Scientist: The target is a methyltransferase type 11 domain-containing protein from Pseudomonadota, possibly just one domain of it. The site is a strand edge near its C-terminus, with the neighbouring sheet face and loops.

The target sequence is MATTSLDLGCGLNPKNIFNAEVVYGIDVRNDTANNIVKADLVIEPIPFDSNFFDFVTAHDFLEHIPRLIYAPQRRNPFVELMSEVFRVLKPGGKFLSQTPAYPHAEAFCDPTHVNIITEQTFPYYFDDVNNWGAIYGFNGSFRILSQSWQGPHLITIMEKVSK

The starting 88-residue minibinder is MKTEEKRGRFRIEIEIKGDRARIHIEDEETGDSLSLNLRAEKRKNNILVRNIGEPTLVAKSPDIEKIAYLYAMVQLEVQKEFEKRALQ

This is the structural model for those sequences.
Amino acid sequence: MATTSLDLGCGLNPKNIFNAEVVYGIDVRNDTANNIVKADLVIEPIPFDSNFFDFVTAHDFLEHIPRLIYAPQRRNPFVELMSEVFRVLKPGGKFLSQTPAYPHAEAFCDPTHVNIITEQTFPYYFDDVNNWGAIYGFNGSFRILSQSWQGPHLITIMEKVSK
Amino acid sequence: MKTEEKRGRFRIEIEIKGDRARIHIEDEETGDSLSLNLRAEKRKNNILVRNIGEPTLVAKSPDIEKIAYLYAMVQLEVQKEFEKRALQ
């Protein structure tokens, strides 16, 4: 069966770092050819079925997803999106997040950065050990496999595991 | 353990000793390279790999994006090797 990947906030060209055979993208601004679906992931679910992807990636994207909005009711879009990433991944599928992160100025300088990511964000809140995000409605469980820095960017790679 | 392999134009060197690993990736077409030291961190349910110190990037071309992507994949391979060794 063909391996599949989804790149969140992909712009015009979805990234494919896991070298999947079929690549999809989601972007709020673009719904062009090449398997890109237009969606606003702040307020919309990922428009794919559960257990669809071997890989999901987010490059310079999650820092733009607010932690709290009223639209019209109070919601936690970052937590909701993490739950959707979990949902659309196959069991054992992987999610890669690349963001500028605390303590680097790059995490704060862009006026559209509304979600500060730290080394603790994924390993404590969205993981399979502490799972602290569950208190805020996180519906998922990720095994955190790798977390490393490339300049001011924190790259976290995690695996969907059973709750 | 010390290995060297090629994936297309990239040469990849991995050395693992104890709970530490060194990765070196070289793009043989451009001369760009990336070196990184990793440490295995034991968690309740798995091993998490983290970098030690800053990666060393030598950028001789403007297109270094492919080294960054391969860097992620090689880290996962090192993570799997640490998991395998923990079971032995």

How do they meet?

Colleague: The binder's fifth strand pairs with the target strand around Leu145 to Gln147, while its helix lies across the sheet and reaches the target's Ile17 and Phe18. All structures and outcomes here are model-based predictions, untested by experiment.

Scientist: Is binding impaired by R43N+P55L?

Colleague: Yes, predicted binding is severely impaired. The binder's Arg43, on its fourth strand, forms a salt bridge with the target's Asp127, rests against Pro123 and hydrogen-bonds to its backbone. Asparagine is shorter and uncharged, while the binder's loop residue Pro55 only grazes target Trp149, so I suspect the arginine loss. But the edits come together, and the variant has no reliable placement to inspect.

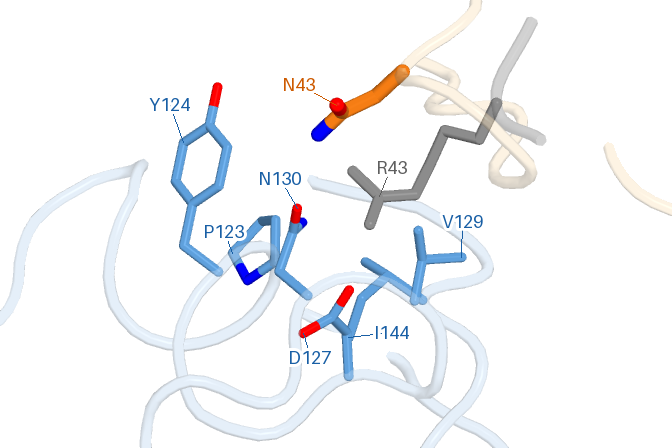
R43N near target Pro123, Asp127 and Val129, with the old side chain gray, the new one orange and target residues blue. Only one of the repeated predictions is pictured each time, with dashes for its possible hydrogen bonds; the text goes by what most predictions agree on, which may be fewer bonds.

Scientist: Does R50E+Y69F make the association less stable?

Colleague: Yes, it is predicted to be far less stable. In the incumbent, our best design so far, Arg50 on the pairing strand hydrogen-bonds to target Gln147, and helical Tyr69 touches target Ile17. Reversing a charge is more drastic than removing a hydroxyl, but with no dependable model of this complex, neither edit can be singled out.

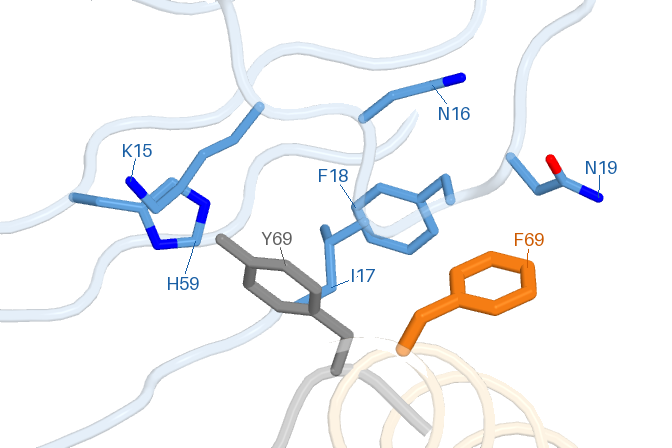
Y69F beside target Asn16, Ile17 and Phe18.

Scientist: What's the verdict on Y71R?

Colleague: Very favourable, with a large predicted gain. The binder's helical Tyr71 hydrogen-bonds to target Ser148. Arginine keeps that bond and also reaches Gln150 and the Trp149 backbone. Its long side chain with several donors seems to suit this polar patch, outweighing small contact losses at binder Asn45 and Val49. This becomes the incumbent.

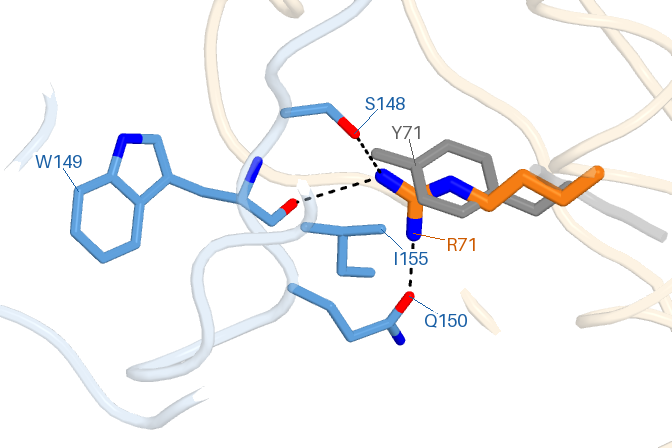
Y71R with target Ser148, Trp149 and Gln150.

Scientist: True or false: N51S+P55A+A72I strengthens binding.

Colleague: True, predicted binding improves. On the binder's strand, Ser51 keeps asparagine's hydrogen bond to the target's Trp149 backbone and adds backbone pairing with Gln147. In the loop, Ala55 stays peripheral, though neighbouring Glu54 now meets target Gly151. On the helix, isoleucine settles against target Leu96, which alanine hardly reaches. Better pairing and hydrophobic filling could both contribute, and all three edits carry forward.

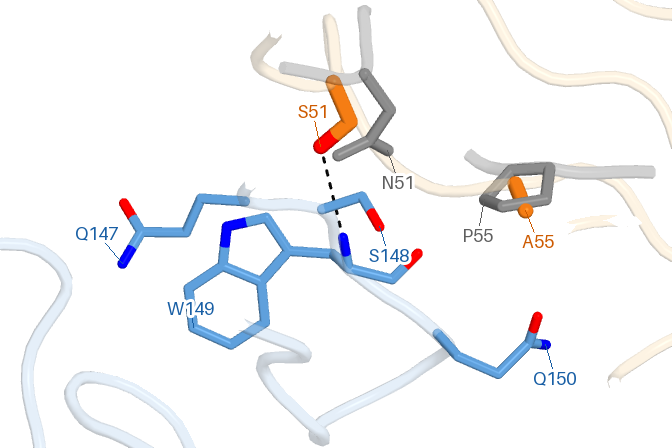
N51S and P55A along target Gln147 to Gln150.

Scientist: Identify the impact of R50M on binding strength.

Colleague: Predicted strength decreases sharply. The binder adopts a different pose, with Met50 against target Ser148 and its backbone paired with Gln147 and Trp149. Methionine is long but lacks arginine's charge and side-chain donors, so I infer that arginine's bond to Gln147 helps hold the original alignment. We keep Arg50.

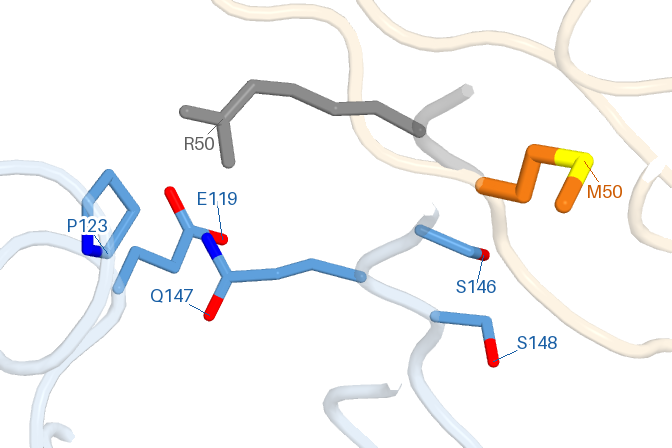
R50M near target Ser146, Gln147 and Ser148.

Scientist: Is binding impaired by N46Q+R50L?

Colleague: Yes, heavily, according to the prediction. Both sit on the pairing strand. Gln46 trades asparagine's hydrogen bond to the target's Ile144 backbone for one to Asp128, while binder Asn45 loses its bonds to Asp128. Leu50 touches target Gln147 without hydrogen-bonding. New contacts, including a salt bridge from binder Glu83 to target Arg143, don't compensate. Losing Arg50 may be enough to explain this, so the cost of N46Q is unclear.

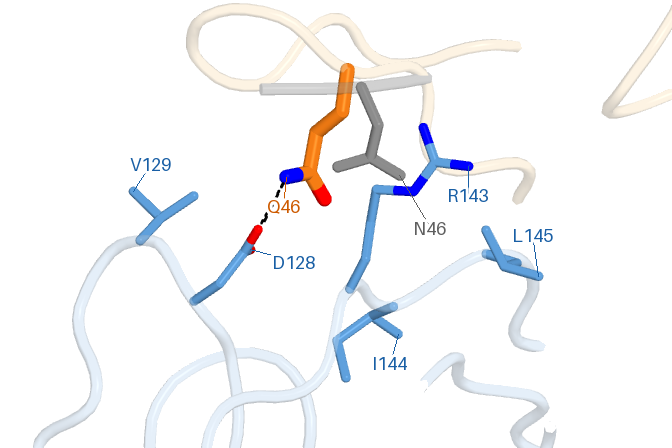
N46Q among target Asp128, Arg143 and Ile144.

Scientist: Does R43L+K44W+V49K make the association less stable?

Colleague: Yes, predicted stability falls steeply, and no trustworthy pose emerges. Leucine cannot form Arg43's salt bridge to target Asp127. Bulky tryptophan replaces a loop lysine lying against target Val129, and a charged lysine replaces the valine whose backbone pairs with target Leu145 and Gln147. Any of these could hurt, and the incumbent stays.

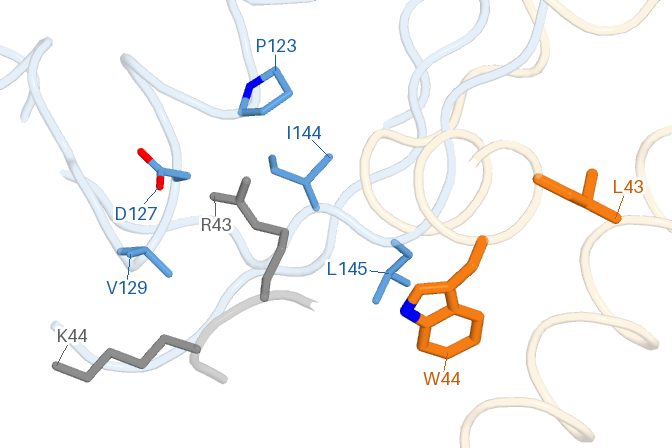
R43L and K44W, laid onto the earlier design's pose, near target Pro123, Asp127 and Val129.

Scientist: What's the verdict on R43L+I47G?

Colleague: Unfavourable, with weaker predicted binding. Leu43 only brushes target Val129, giving up arginine's contacts with Pro123 and Asp127. Gly47 loses isoleucine's faint contact with target Ile144 and Leu145, and glycine may loosen the pairing strand. The binder shifts, and its Asn45 lets go of target Asp128. This again points to Arg43, without isolating it.

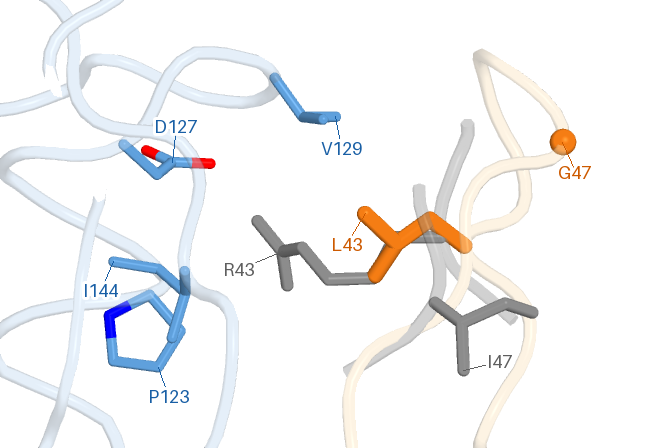
R43L and I47G near target Pro123, Asp127, Val129 and Ile144.

Scientist: True or false: L48Y+R71F strengthens binding.

Colleague: False; predicted binding gets much weaker. Phenylalanine has no side-chain donors and merely skims target Gln150, so the binder's Arg71 network disappears. On the strand, Tyr48 gives up leucine's contact with target Leu145 and hydrogen-bonds to Gln147, while binder Arg50 loses its own bond to that glutamine. Given the gain from Y71R, removing the arginine probably costs, but tyrosine may share the blame.

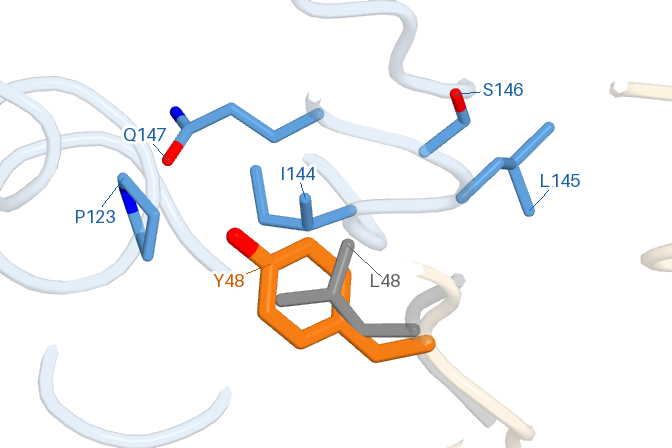
L48Y alongside target Ile144 to Gln147.

Scientist: Identify the impact of L48M+S51D+L76M on binding strength.

Colleague: Predicted strength is essentially unaffected. Met48 covers target Ile144 to Ser146 as leucine does, and adds Gln147. Asp51 keeps the bond to the target's Trp149 backbone but loses pairing with Gln147. Helical Met76 holds target Leu145 and Ile157 but leaves Lys94. Binder Glu65 gains a salt bridge to target Lys15 while a few other contacts fade. Methionine seems a workable hydrophobic substitute, though gains and losses may cancel. None of these edits is kept.

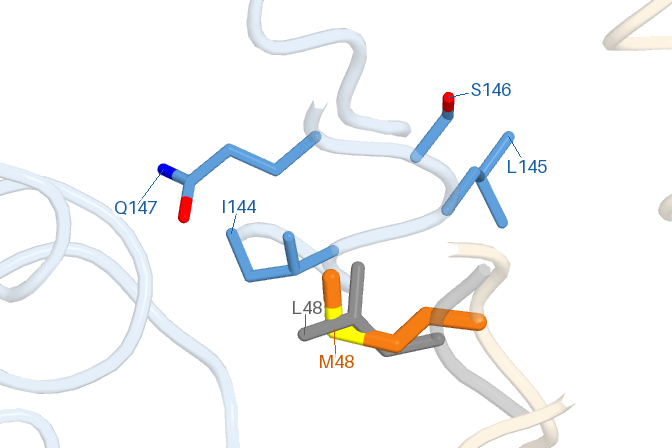
L48M alongside target Ile144 to Gln147.

Scientist: Is binding impaired by Y69D?

Colleague: No, it's predicted to be preserved. Aspartate on the binder's helix still touches target Ile17, so the aromatic ring appears dispensable. That tolerance also makes R50E the likelier culprit in R50E+Y69F. With no gain, Tyr69 stays.

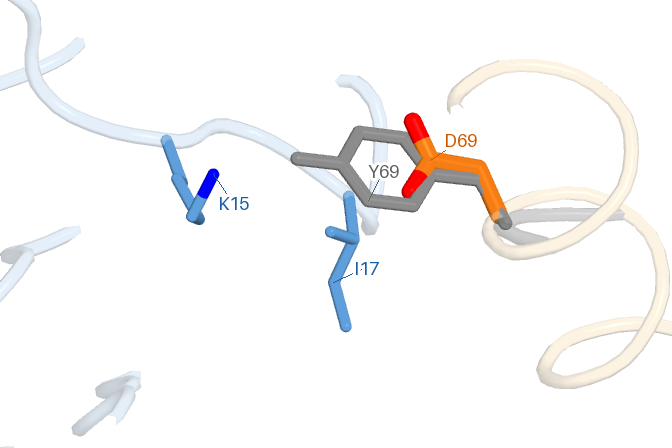
Y69D beside target Lys15 and Ile17.

Scientist: Does S51Q+M73L make the association less stable?

Colleague: No, predicted stability is about the same. Gln51 reproduces serine's contacts with target Gln147 to Trp149, suggesting that the binder's backbone does much of the work there. Helical Leu73 meets target Phe18 just as methionine does. A few contacts lapse, including binder Arg71's bond to target Ser148, and binder Lys80 approaches the like-charged target Lys94, without evident net cost. The incumbent stands.

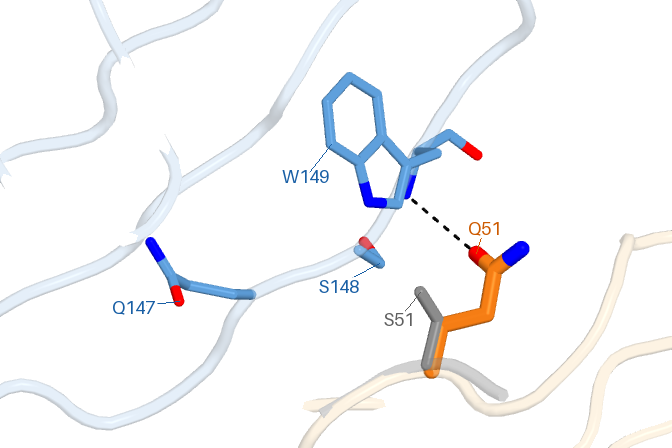
S51Q with target Gln147, Ser148 and Trp149.

Scientist: What's the verdict on A68F+Q75E?

Colleague: Favourable: predicted binding improves. Both are on the binder's helix. Ala68 makes no lasting target contact, whereas phenylalanine nestles against target Ile17, Gln98, Gln150 and Ile155. Glu75 keeps glutamine's hydrogen bonds to target Ser146 and Ser148, whose hydroxyls suit a carboxylate, and fits more snugly against Ser146. Filling empty space with the ring is a plausible main cause, though the edits aren't separated. Both join the incumbent.

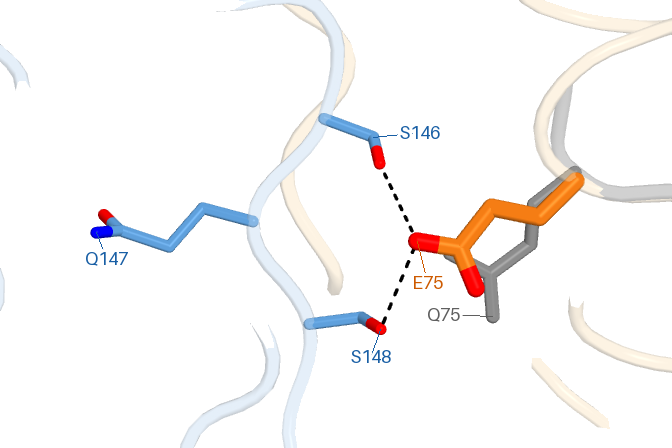
Q75E with target Ser146, Gln147 and Ser148.

Scientist: True or false: V49F+M73I strengthens binding.

Colleague: False; it's predicted to be far weaker. Yet Phe49 keeps valine's backbone pairing with target Leu145 and Gln147 and its contact with Ser146, and Ile73 still meets target Phe18. Binder Lys80 nears target Lys94, but it also does so in the neutral S51Q+M73L. The contacts don't explain this loss. A bulky ring on the strand or a beta-branched residue in the helix might strain the binder.

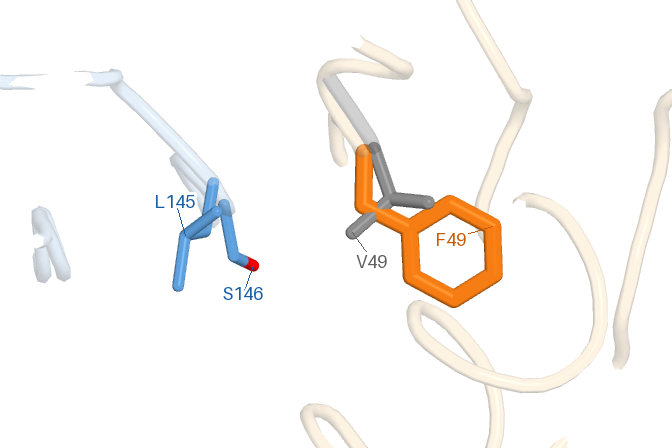
V49F beside target Leu145 and Ser146.

Scientist: Identify the impact of I47V+V49N+G53M on binding strength.

Colleague: Predicted strength decreases. Asn49 retains valine's contacts with target Leu145 to Gln147, Val47 stays marginal near Leu145, and Met53 in the loop loses glycine's slight touch on target Trp149. Such small changes say little about the cause. Asparagine favours strands less than valine does, and the loop may need glycine's flexibility, but those are inferences. The incumbent stays.

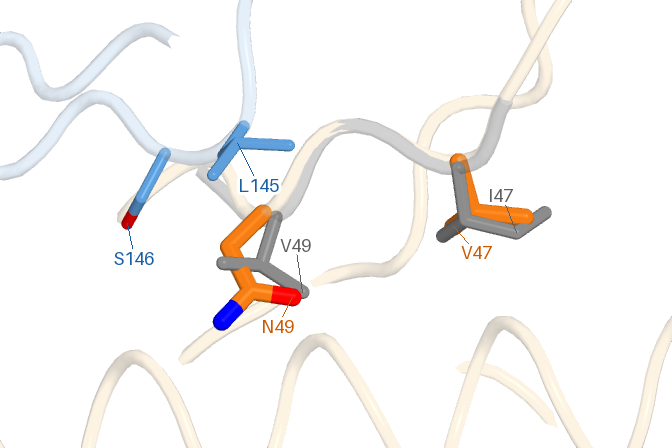
V49N and I47V beside target Leu145 and Ser146.

Scientist: Which design comes out best overall?

Colleague: The one carrying N51S+P55A+A68F+Y71R+A72I+Q75E. It is predicted to bind far better than the start, with a confidently modelled interface.

Its sequence is MKTEEKRGRFRIEIEIKGDRARIHIEDEETGDSLSLNLRAEKRKNNILVRSIGEATLVAKSPDIEKIFYLRIMVELEVQKEFEKRALQ

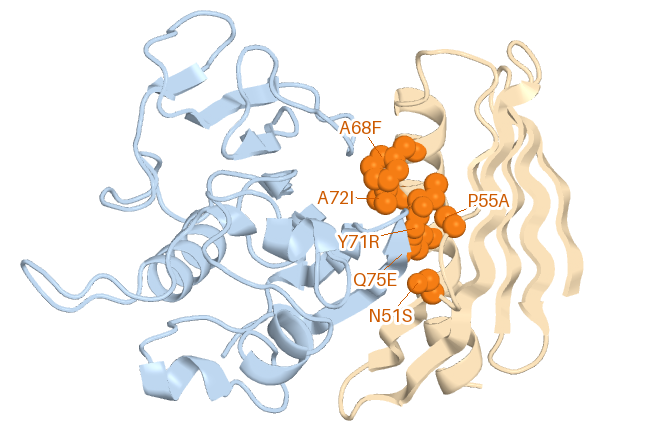
The whole final complex, with the target pale blue, the binder pale orange and side chains that differ from the start as orange spheres.

Scientist: So what does this target want from a binder?

Colleague: The predictions favour a strand paired with the target's Leu145 to Trp149, with leucine or methionine at binder position 48 and valine at 49. They favour arginines at 50, facing target Gln147, and at 71, facing Ser148 to Gln150, each supported by a lone edit. Arginine at 43, facing target Asp127, also looks important, though that evidence comes from combined edits.

On the binder's helix, they favour an aromatic at 68 and aliphatic residues at 72 and 76, covering the target's Ile17, Leu96, Leu145, Ile155 and Ile157. Position 75 suits a hydrogen-bonding side chain such as glutamate, facing the target's serines. Binder positions 51 and 69 appear tolerant.

The predictions argue against replacing those arginines with hydrophobic residues and, less certainly, against bulky or polar replacements for Val49, even when the modelled strand pairing survives.